# Mutating an antibody Fv against TdcF

The target was the bacterial protein TdcF.

Target sequence: MVFISGQLPINPATGEMPEGVSAQTEQSLKNLEAILNEAGCTFDNVVKSTCYLADMSYFGEMNAVYGKYFKGDYPARAAFAVKELPKKALVEIEMIAAK

Starting Fv, with the heavy chain (HC) and light chain (LC) each numbered sequentially: VH: EVQLVQSGAEVKKPGASVKVSCKASGYTNTEYYIYWVRQAPGQGLEWIGEIFVKNGKANFNEKFKSRATLTVDTSTSTAYLELSSLRSEDTAVYYCARGSNLTYWGQGTLVTVSS VL: DIQMTQSPSSLSASVGDRVTITCKASQNIEDYLAWFQQKPGKAPKGLIYSASSLESGVPSRFSGSGSGTDFTLTISSLQPEDFATYYCQQHLLSPLTFGQGTKVEIK

In silico complex, binder last:
């Protein structure tokens, strides 16, 4: 089992978060992909994900991007709004993968 | 490049209100925060609050929540801080800032509150 | 609220000196800490983000270290343009809070 900490949508090259829910979701998923690949995994190995949102009104945009990363069955998922994310992020995503 | 240009200095009497503007220039969407920070003469930096430009949702430092209003005009890319019931201790330079690391700062707006 | 306490409040140094400024958070903030430089009459300028990463265009003589509650900004060889006030700032939770500042003055 590989436990991956929640990924804020911080671009590792610049330290900035891209603007907008869709761009932040893409960045979080790219950050997750890099960690999965270092662990010898892909999104196909993901068995659980948790999506934290700054507001539930962002769910549709987040979900549209999220869905692009899964080609088959989706992992178990929880998605919900929180009071605040670090650095005023709009989205944060964590995952658990199994080899 | 993102630039933030603020309105000019203000002199106010106690009990009045002030409205400071912060115009973002450059090619910007509306999906960003504008942060507001002040600095009293000879003192450190104090966060007032922030506003998400696209939807106008604001968060405030509790110290200011009852007196501060944050608004945006997306058509002009301009954010506003309004502070009411001014006191002499509100004399400060007021800054707007942008970026998840507060990378871009306006030039500051001096507000002087004196009788 | 997360209080940020800087040490020292001020220091005097000569060009070429190594300068160390510390910042202590009242609770664990992981690496959600930034350092800013401010010259008189100017807005703050970002130096360090995520405790240790340099902002673009910041000279390599600046470095940041630490995580959790104890953080350090180091200037390895002080230059004339480095005489300024330095602030740490936490990004973990609202209200966003700054240290009280450290003024670096010419000796």
């Amino acid at each position: 089992m590989v436990f991956i900490s929640g990924q804020l949508p911080i671009n590792p090259a610049t330290g900035e978060m891209p603007e907008g829910v869709s761009a932040q979701t893409e960045q979080s998923l790219k950050n997750l992909e890099a960690i999965l690949n270092e662990a010898g995994c892909t999104f196909d190995n993901v068995v659980k994900s948790t999506c934290y949102l700054a507001d539930m009104s962002y769910f549709g945009e987040m979900n549209a991007v999220y869905g692009k990363y899964f080609k088959g069955d989706y992992p178990a998922r929880a998605a919900f709004a929180v009071k605040e994310l670090p650095k005023k992020a709009l989205v944060e995503i964590e995952m658990i993968a199994a080899k | 490049e993102v630039q933030l240009v603020q309105s000019g200095a203000e002199v106010k009497k106690p009990g009045a209100s002030v409205k400071v503007s912060c115009k973002a220039s450059g090619y910007t969407n509306t999906e960003y925060y504008i942060y507001w920070v002040r600095q009293a003469p000879g003192q450190g930096l104090e966060w007032i609050g922030e506003i998400f430009v696209k939807n106008g949702k604001a968060n405030f430092n509790e110290k200011f929540k009852s007196r501060a209003t944050l608004t945006v005009d997306t058509s002009t890319s301009t954010a506003y801080l309004e502070l009411s019931s001014l006191r002499s201790e509100d004399t400060a330079v007021y800054y707007c800032a942008r970026g998840s690391n507060l990378t871009y700062w306006g030039q500051g707006t001096l507000v002087t509150v004196s009788s | 609220d997360i209080q940020m306490t800087q040490s020292p409040s001020s220091l005097s140094a000569s060009v070429g000196d190594r300068v160390t400024i510390t910042c202590k958070a009242s609770q664990n903030i992981e690496d959600y800490l930034a350092w800013f430089q401010q010259k008189p009459g100017k807005a703050p300028k970002g130096l360090i983000y995520s405790a240790s990463s340099l902002e673009s265009g910041v000279p390599s003589r600046f470095s940041g270290s630490g995580s959790g509650t104890d953080f350090t900004l180091t200037i390895s060889s002080l230059q004339p343009e480095d005489f300024a006030t330095y602030y740490c700032q936490q990004h973990l939770l609202s209200p966003l809070t700054f240290g009280q500042g450290t003024k670096v003055e010419i000796k």

All structures and changes in binding described here were predicted by computation, and none was observed in an experiment.

## HC N101R

The first candidate carried N101R in the third complementarity-determining region of the HC (CDR-H3), and it was predicted to destabilize the complex severely. HC Asn101 had hydrogen-bonded to target Lys87 and to the backbone of target Gly15. With arginine there, no reliable binding arrangement emerged. A long, positive side chain probably fitted poorly where a short, neutral amide had met a lysine. The starting Fv remained the parent sequence.

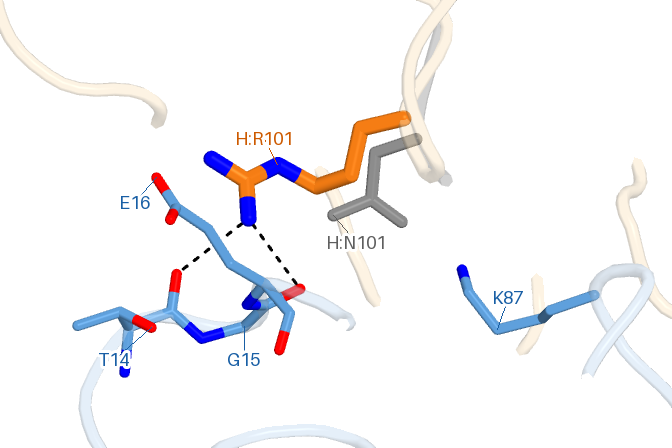
HC N101R is shown with the old side chain in gray, the new one in orange, and target Thr14, Gly15, Glu16 and Lys87 in blue. Each close-up shows one of several predicted models, with close polar atoms joined by dashes; the text follows the consensus of the predictions, so the two can differ.

## LC Y49K and LC S94Q

Together, LC Y49K in the framework and LC S94Q in CDR-L3 were predicted to be strongly destabilizing. LC Tyr49 had rested against target Thr14 and Gly15 and hydrogen-bonded to the Gly15 backbone. LC Ser94 had hydrogen-bonded to target Glu84 through both its backbone and its side chain. The candidate could not be placed on the target with confidence, and either mutation might have been responsible. Neither was kept.

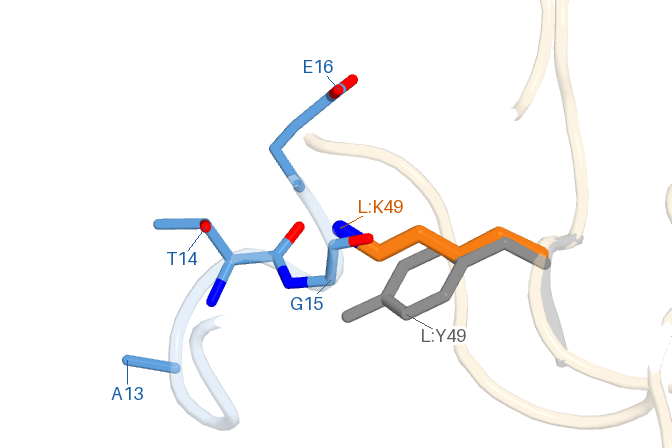
LC Y49K, overlaid on the parent's pose, is shown with target Ala13, Thr14, Gly15 and Glu16.

## LC S53L

The CDR-L2 mutation LC S53L left the predicted stability of the complex essentially unchanged. Neither serine nor leucine made a lasting contact with the target, so the larger hydrophobic side chain apparently had nothing to work against. Elsewhere, HC Phe52 gained packing against target Tyr58, without a net benefit. The parent sequence stayed as it was.

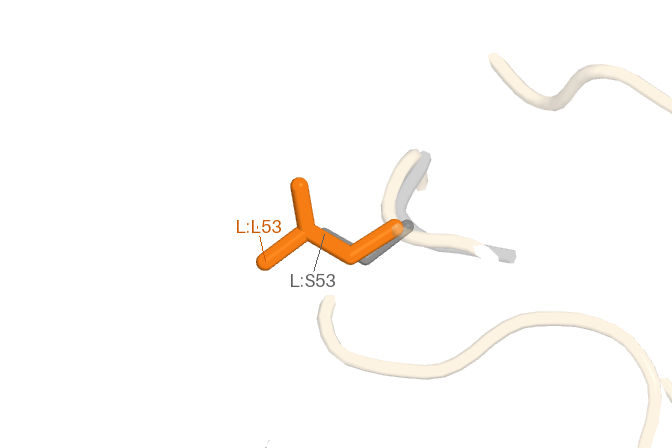
LC S53L is shown with no target residue near enough to be drawn.

## HC K54Y and LC S94L

A large destabilization was predicted when HC K54Y in CDR-H2 was combined with LC S94L. HC Lys54 had only grazed target Glu61, whereas LC Ser94 had been hydrogen-bonded to target Glu84. Leucine has no hydroxyl to offer a carboxylate, which made it a plausible cause. However, the modelled complex was too uncertain to interpret, and the two mutations were not tested separately. Both were discarded.

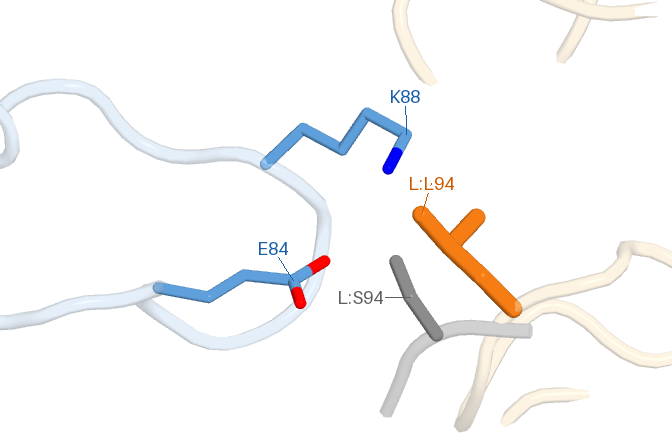
LC S94L is shown with target Glu84 and Lys88.

## HC Y33K

On its own, HC Y33K in CDR-H1 was predicted to destabilize the complex greatly. HC Tyr33 had lain against target Lys88, and the mutant had no dependable bound structure. An aromatic ring can cover the hydrocarbon part of a lysine without repelling its charge. The mutation probably removed that cover and brought two positive groups together. The tyrosine was retained.

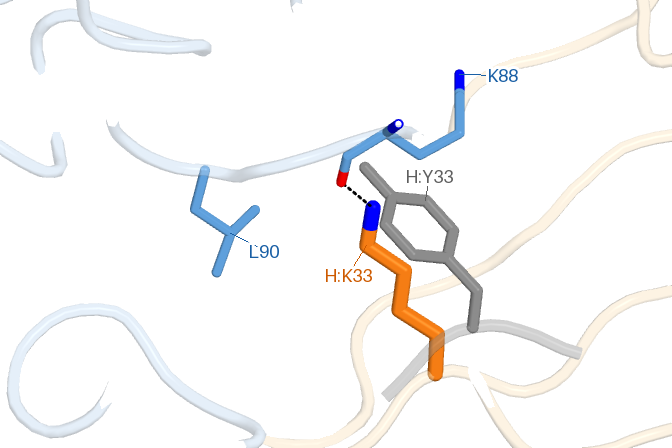
HC Y33K is shown with target Lys88 and Leu90.

## HC Y33K and LC L92I

Pairing HC Y33K with LC L92I in CDR-L3 also gave a severe predicted destabilization. In the parent sequence, LC Leu92 had packed against target Pro86, and HC Tyr33 against target Lys88. Once again, the position of the mutant Fv was unresolved. Because Y33K had been so damaging alone, this candidate revealed little about isoleucine at LC position 92. It was dropped.

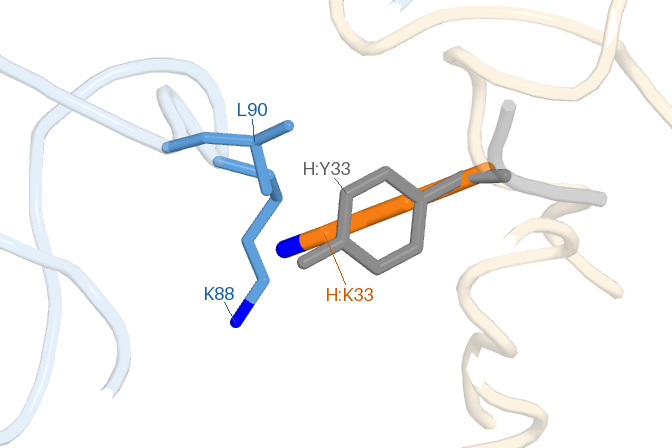
HC Y33K, overlaid on the parent's pose, is shown beside target Lys88 and Leu90.

## LC Y49S and LC S94K

The combination of LC Y49S and LC S94K was predicted to destabilize the complex sharply. It removed the ring that had covered target Thr14 and Gly15, along with the hydroxyl that had bonded to target Glu84. Lysine could in principle have paired with that glutamate, but no trustworthy structure supported the idea, and the parent sequence was retained. Every candidate lacking LC Ser94 had fared very badly, although each had carried a second mutation.

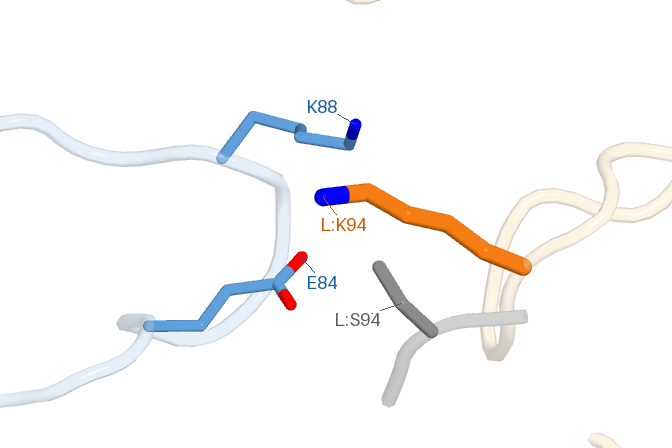
LC S94K is shown with target Glu84 and Lys88.

## LC Y49N

The single framework mutation LC Y49N was predicted to stabilize the complex greatly. Tyrosine had packed against target Thr14 and Gly15 and bonded to the Gly15 backbone. Asparagine stayed in contact with Gly15 but bonded to the Thr14 backbone instead. A compact amide may have suited the main chain of this target loop better than a bulky ring did.

Contacts also shifted elsewhere. HC Glu31 gained a backbone-to-backbone hydrogen bond with target Gly20, and HC Phe52 met target Tyr58, while HC Ser100 and Thr103 lost their hydrogen bonds to target Glu16. Part of the benefit may therefore have come from a resettling of the whole Fv. This candidate became the parent sequence.

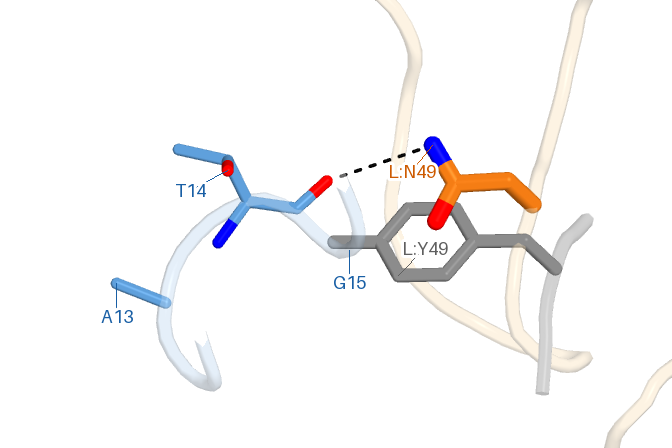
LC Y49N is shown with target Ala13, Thr14 and Gly15.

## HC F52V

In the new parent sequence, the CDR-H2 mutation HC F52V was predicted to be strongly destabilizing. Phenylalanine had packed against both Tyr58 and Leu90 of the target, whereas valine only just reached Tyr58. The smaller side chain was still hydrophobic, but it seemed too short to fill this patch. A new hydrogen bond from HC Asn29 to the backbone of target Glu19, and new packing of LC Leu96 against target Lys88, did not compensate. Phenylalanine was kept.

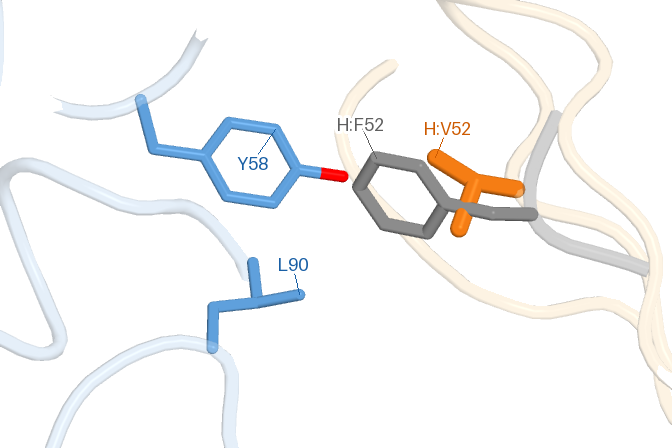
HC F52V is shown with target Tyr58 and Leu90.

## HC S100N

HC S100N, in CDR-H3, was predicted to destabilize the complex. Serine had rested against target Met17, and asparagine preserved that contact while adding a hydrogen bond to the Met17 backbone. The contacts thus did not explain the loss, and the mutation was not carried forward.

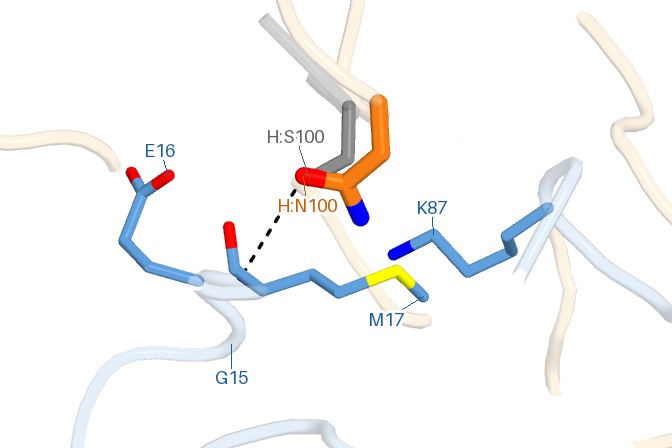
HC S100N is shown with target Gly15, Glu16, Met17 and Lys87.

## HC G99S and LC N49Y

The next candidate joined HC G99S in CDR-H3 to the reversion LC N49Y, and the prediction was a less stable complex. HC Gly99 had brushed target Glu19, and serine brushed Glu16 as well. The restored tyrosine packed against target Thr14 and Gly15 and hydrogen-bonded to both backbones, where asparagine had bonded only to Thr14. In addition, HC Tyr35 met target Lys88, while HC Ser100 hydrogen-bonded to target Glu16 and HC Asn101 packed against it.

A busier interface was therefore not necessarily a more favorable one. The earlier result for Y49N pointed to the reversion as the likely cause, though a contribution from G99S could not be excluded. Neither mutation was adopted.

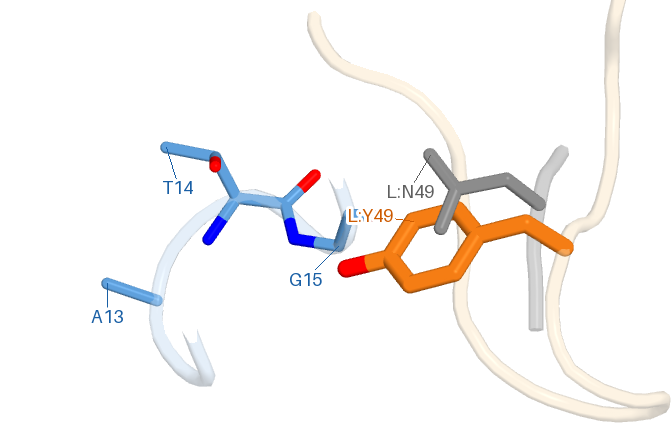
LC N49Y is shown with target Ala13, Thr14 and Gly15.

## HC N55Q and LC S50A

Destabilization was also predicted for HC N55Q in CDR-H2 together with LC S50A in CDR-L2. HC Asn55 had hydrogen-bonded to target Tyr58. The longer glutamine bonded to target Ser57 instead and lay against Tyr58. Meanwhile, alanine lost the faint contact that LC Ser50 had made with target Gly15. Either change could have carried the cost, and the parent sequence was left unaltered.

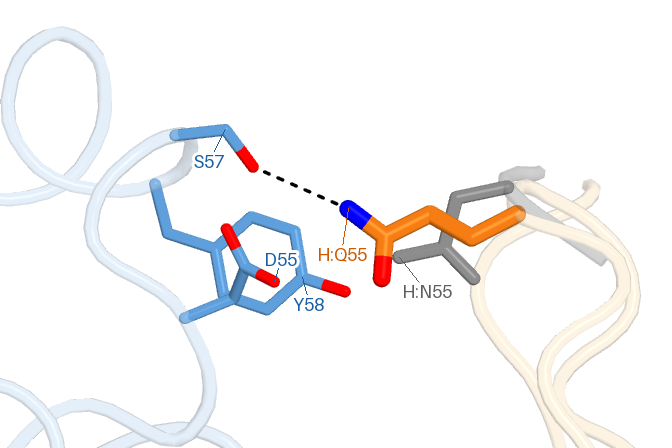
HC N55Q is shown with target Asp55, Ser57 and Tyr58.

## LC S53L in the Y49N background

Introduced into the parent sequence that carried LC Asn49, LC S53L was predicted to stabilize the complex. Here serine had lightly touched target Thr14, and leucine extended that light contact across target Pro12, Ala13, Thr14 and Gly15. The same mutation had been neutral alongside LC Tyr49, so its value depended on the background. Removal of the ring had perhaps brought the target loop within reach of the leucine, although the contacts were tenuous. S53L joined Y49N in the parent sequence.

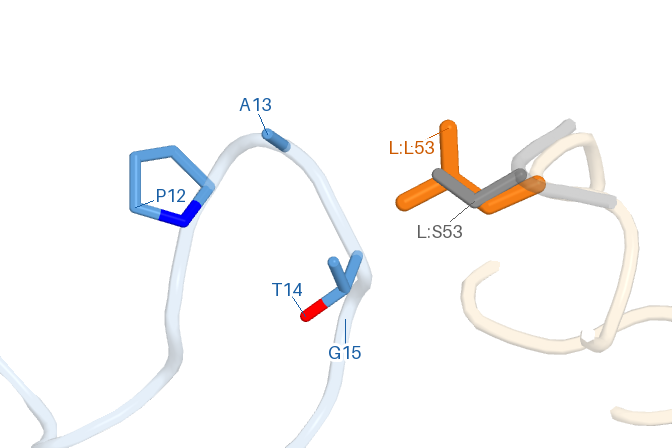
LC S53L is shown with target Pro12, Ala13, Thr14 and Gly15.

## HC N55R

The complex was predicted to be destabilized by HC N55R. Arginine gave up the hydrogen bond to target Tyr58 in exchange for packing against that ring, a hydrogen bond to target Ser57 and a salt bridge with target Asp55. Glutamine had lost the same Tyr58 bond, which suggested that the short reach of asparagine mattered. The salt bridge may also have added little, since Asp55 already had a partner in HC Lys57. Asparagine stayed.

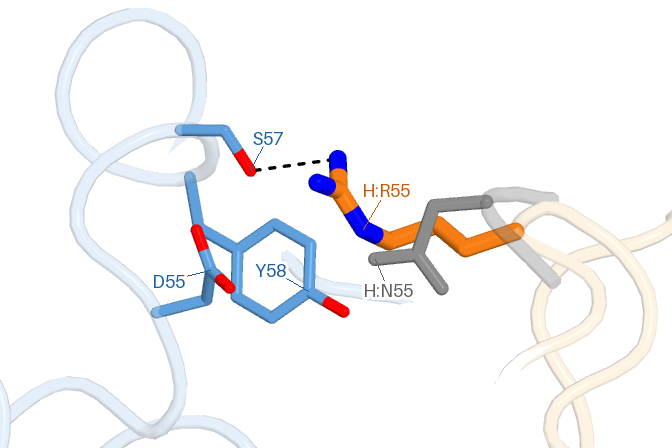
HC N55R is shown with target Asp55, Ser57 and Tyr58.

## LC H91D and LC L93F

Two CDR-L3 mutations, LC H91D and LC L93F, were jointly predicted to stabilize the complex. LC His91 had packed against target Lys87 and shared a backbone-to-backbone hydrogen bond with it. Aspartate kept that bond and replaced the packing with a salt bridge. At LC position 93, phenylalanine only skimmed target Glu84, as leucine had.

The backbones of HC Ser100 and LC Leu92 also gained hydrogen bonds to target Lys87, and HC Lys57 gained one to the backbone of target Ala54. Charge pairing with Lys87 was a plausible explanation, but neither mutation was tested alone, so the credit belonged to the pair. Both were kept.

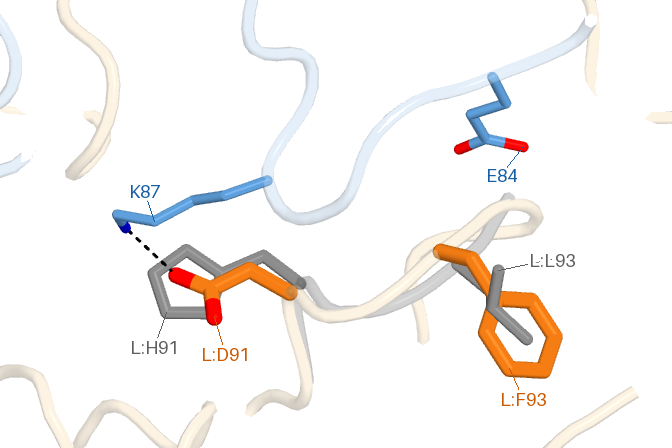
LC H91D and LC L93F are shown with target Glu84 and Lys87.

## LC Y49N, S53L, H91D and L93F together

The best design carried these four LC mutations and an unchanged HC. Its modelled interface was well defined, and its complex was predicted to be far more stable than that of the starting Fv.

Final sequence: VH: EVQLVQSGAEVKKPGASVKVSCKASGYTNTEYYIYWVRQAPGQGLEWIGEIFVKNGKANFNEKFKSRATLTVDTSTSTAYLELSSLRSEDTAVYYCARGSNLTYWGQGTLVTVSS VL: DIQMTQSPSSLSASVGDRVTITCKASQNIEDYLAWFQQKPGKAPKGLINSASLLESGVPSRFSGSGSGTDFTLTISSLQPEDFATYYCQQDLFSPLTFGQGTKVEIK

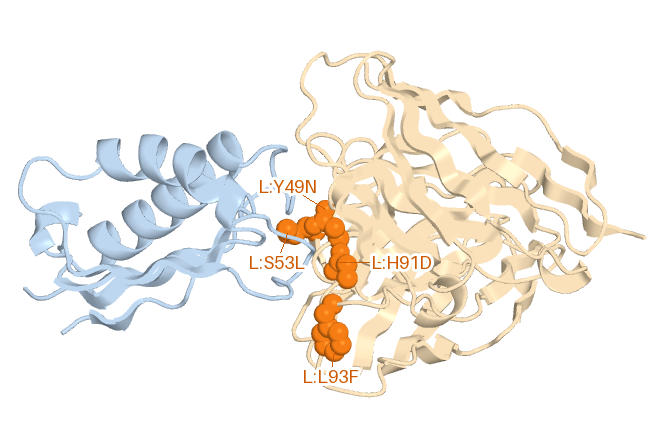
The whole final complex is shown with the target in pale blue, the Fv in pale orange, and the side chains that differ from the start as orange spheres.

Along the target loop from Glu84 to Leu90, the predictions favored aromatic and acidic side chains around the lysines. Target Lys87 was met by LC Tyr32 and LC Asp91, together with the neutral amide of HC Asn101, and target Lys88 by HC Tyr33 and HC Glu50. The small hydroxyl side chain of LC Ser94 appeared to suit target Glu84, although that evidence came only from double mutants. Target Tyr58 and Leu90 were best served by a large aromatic residue at HC position 52, with a short amide at HC position 55 bonding to the tyrosine.

Along the target loop from Pro12 to Met17, the predictions favored asparagine at LC position 49, leucine at LC position 53 once that asparagine was present, and a small serine at HC position 100. They disfavored new positive charges beside the target's lysines, a smaller side chain at HC position 52, and longer replacements for the short polar residues at HC positions 55 and 100, even when those replacements made additional contacts.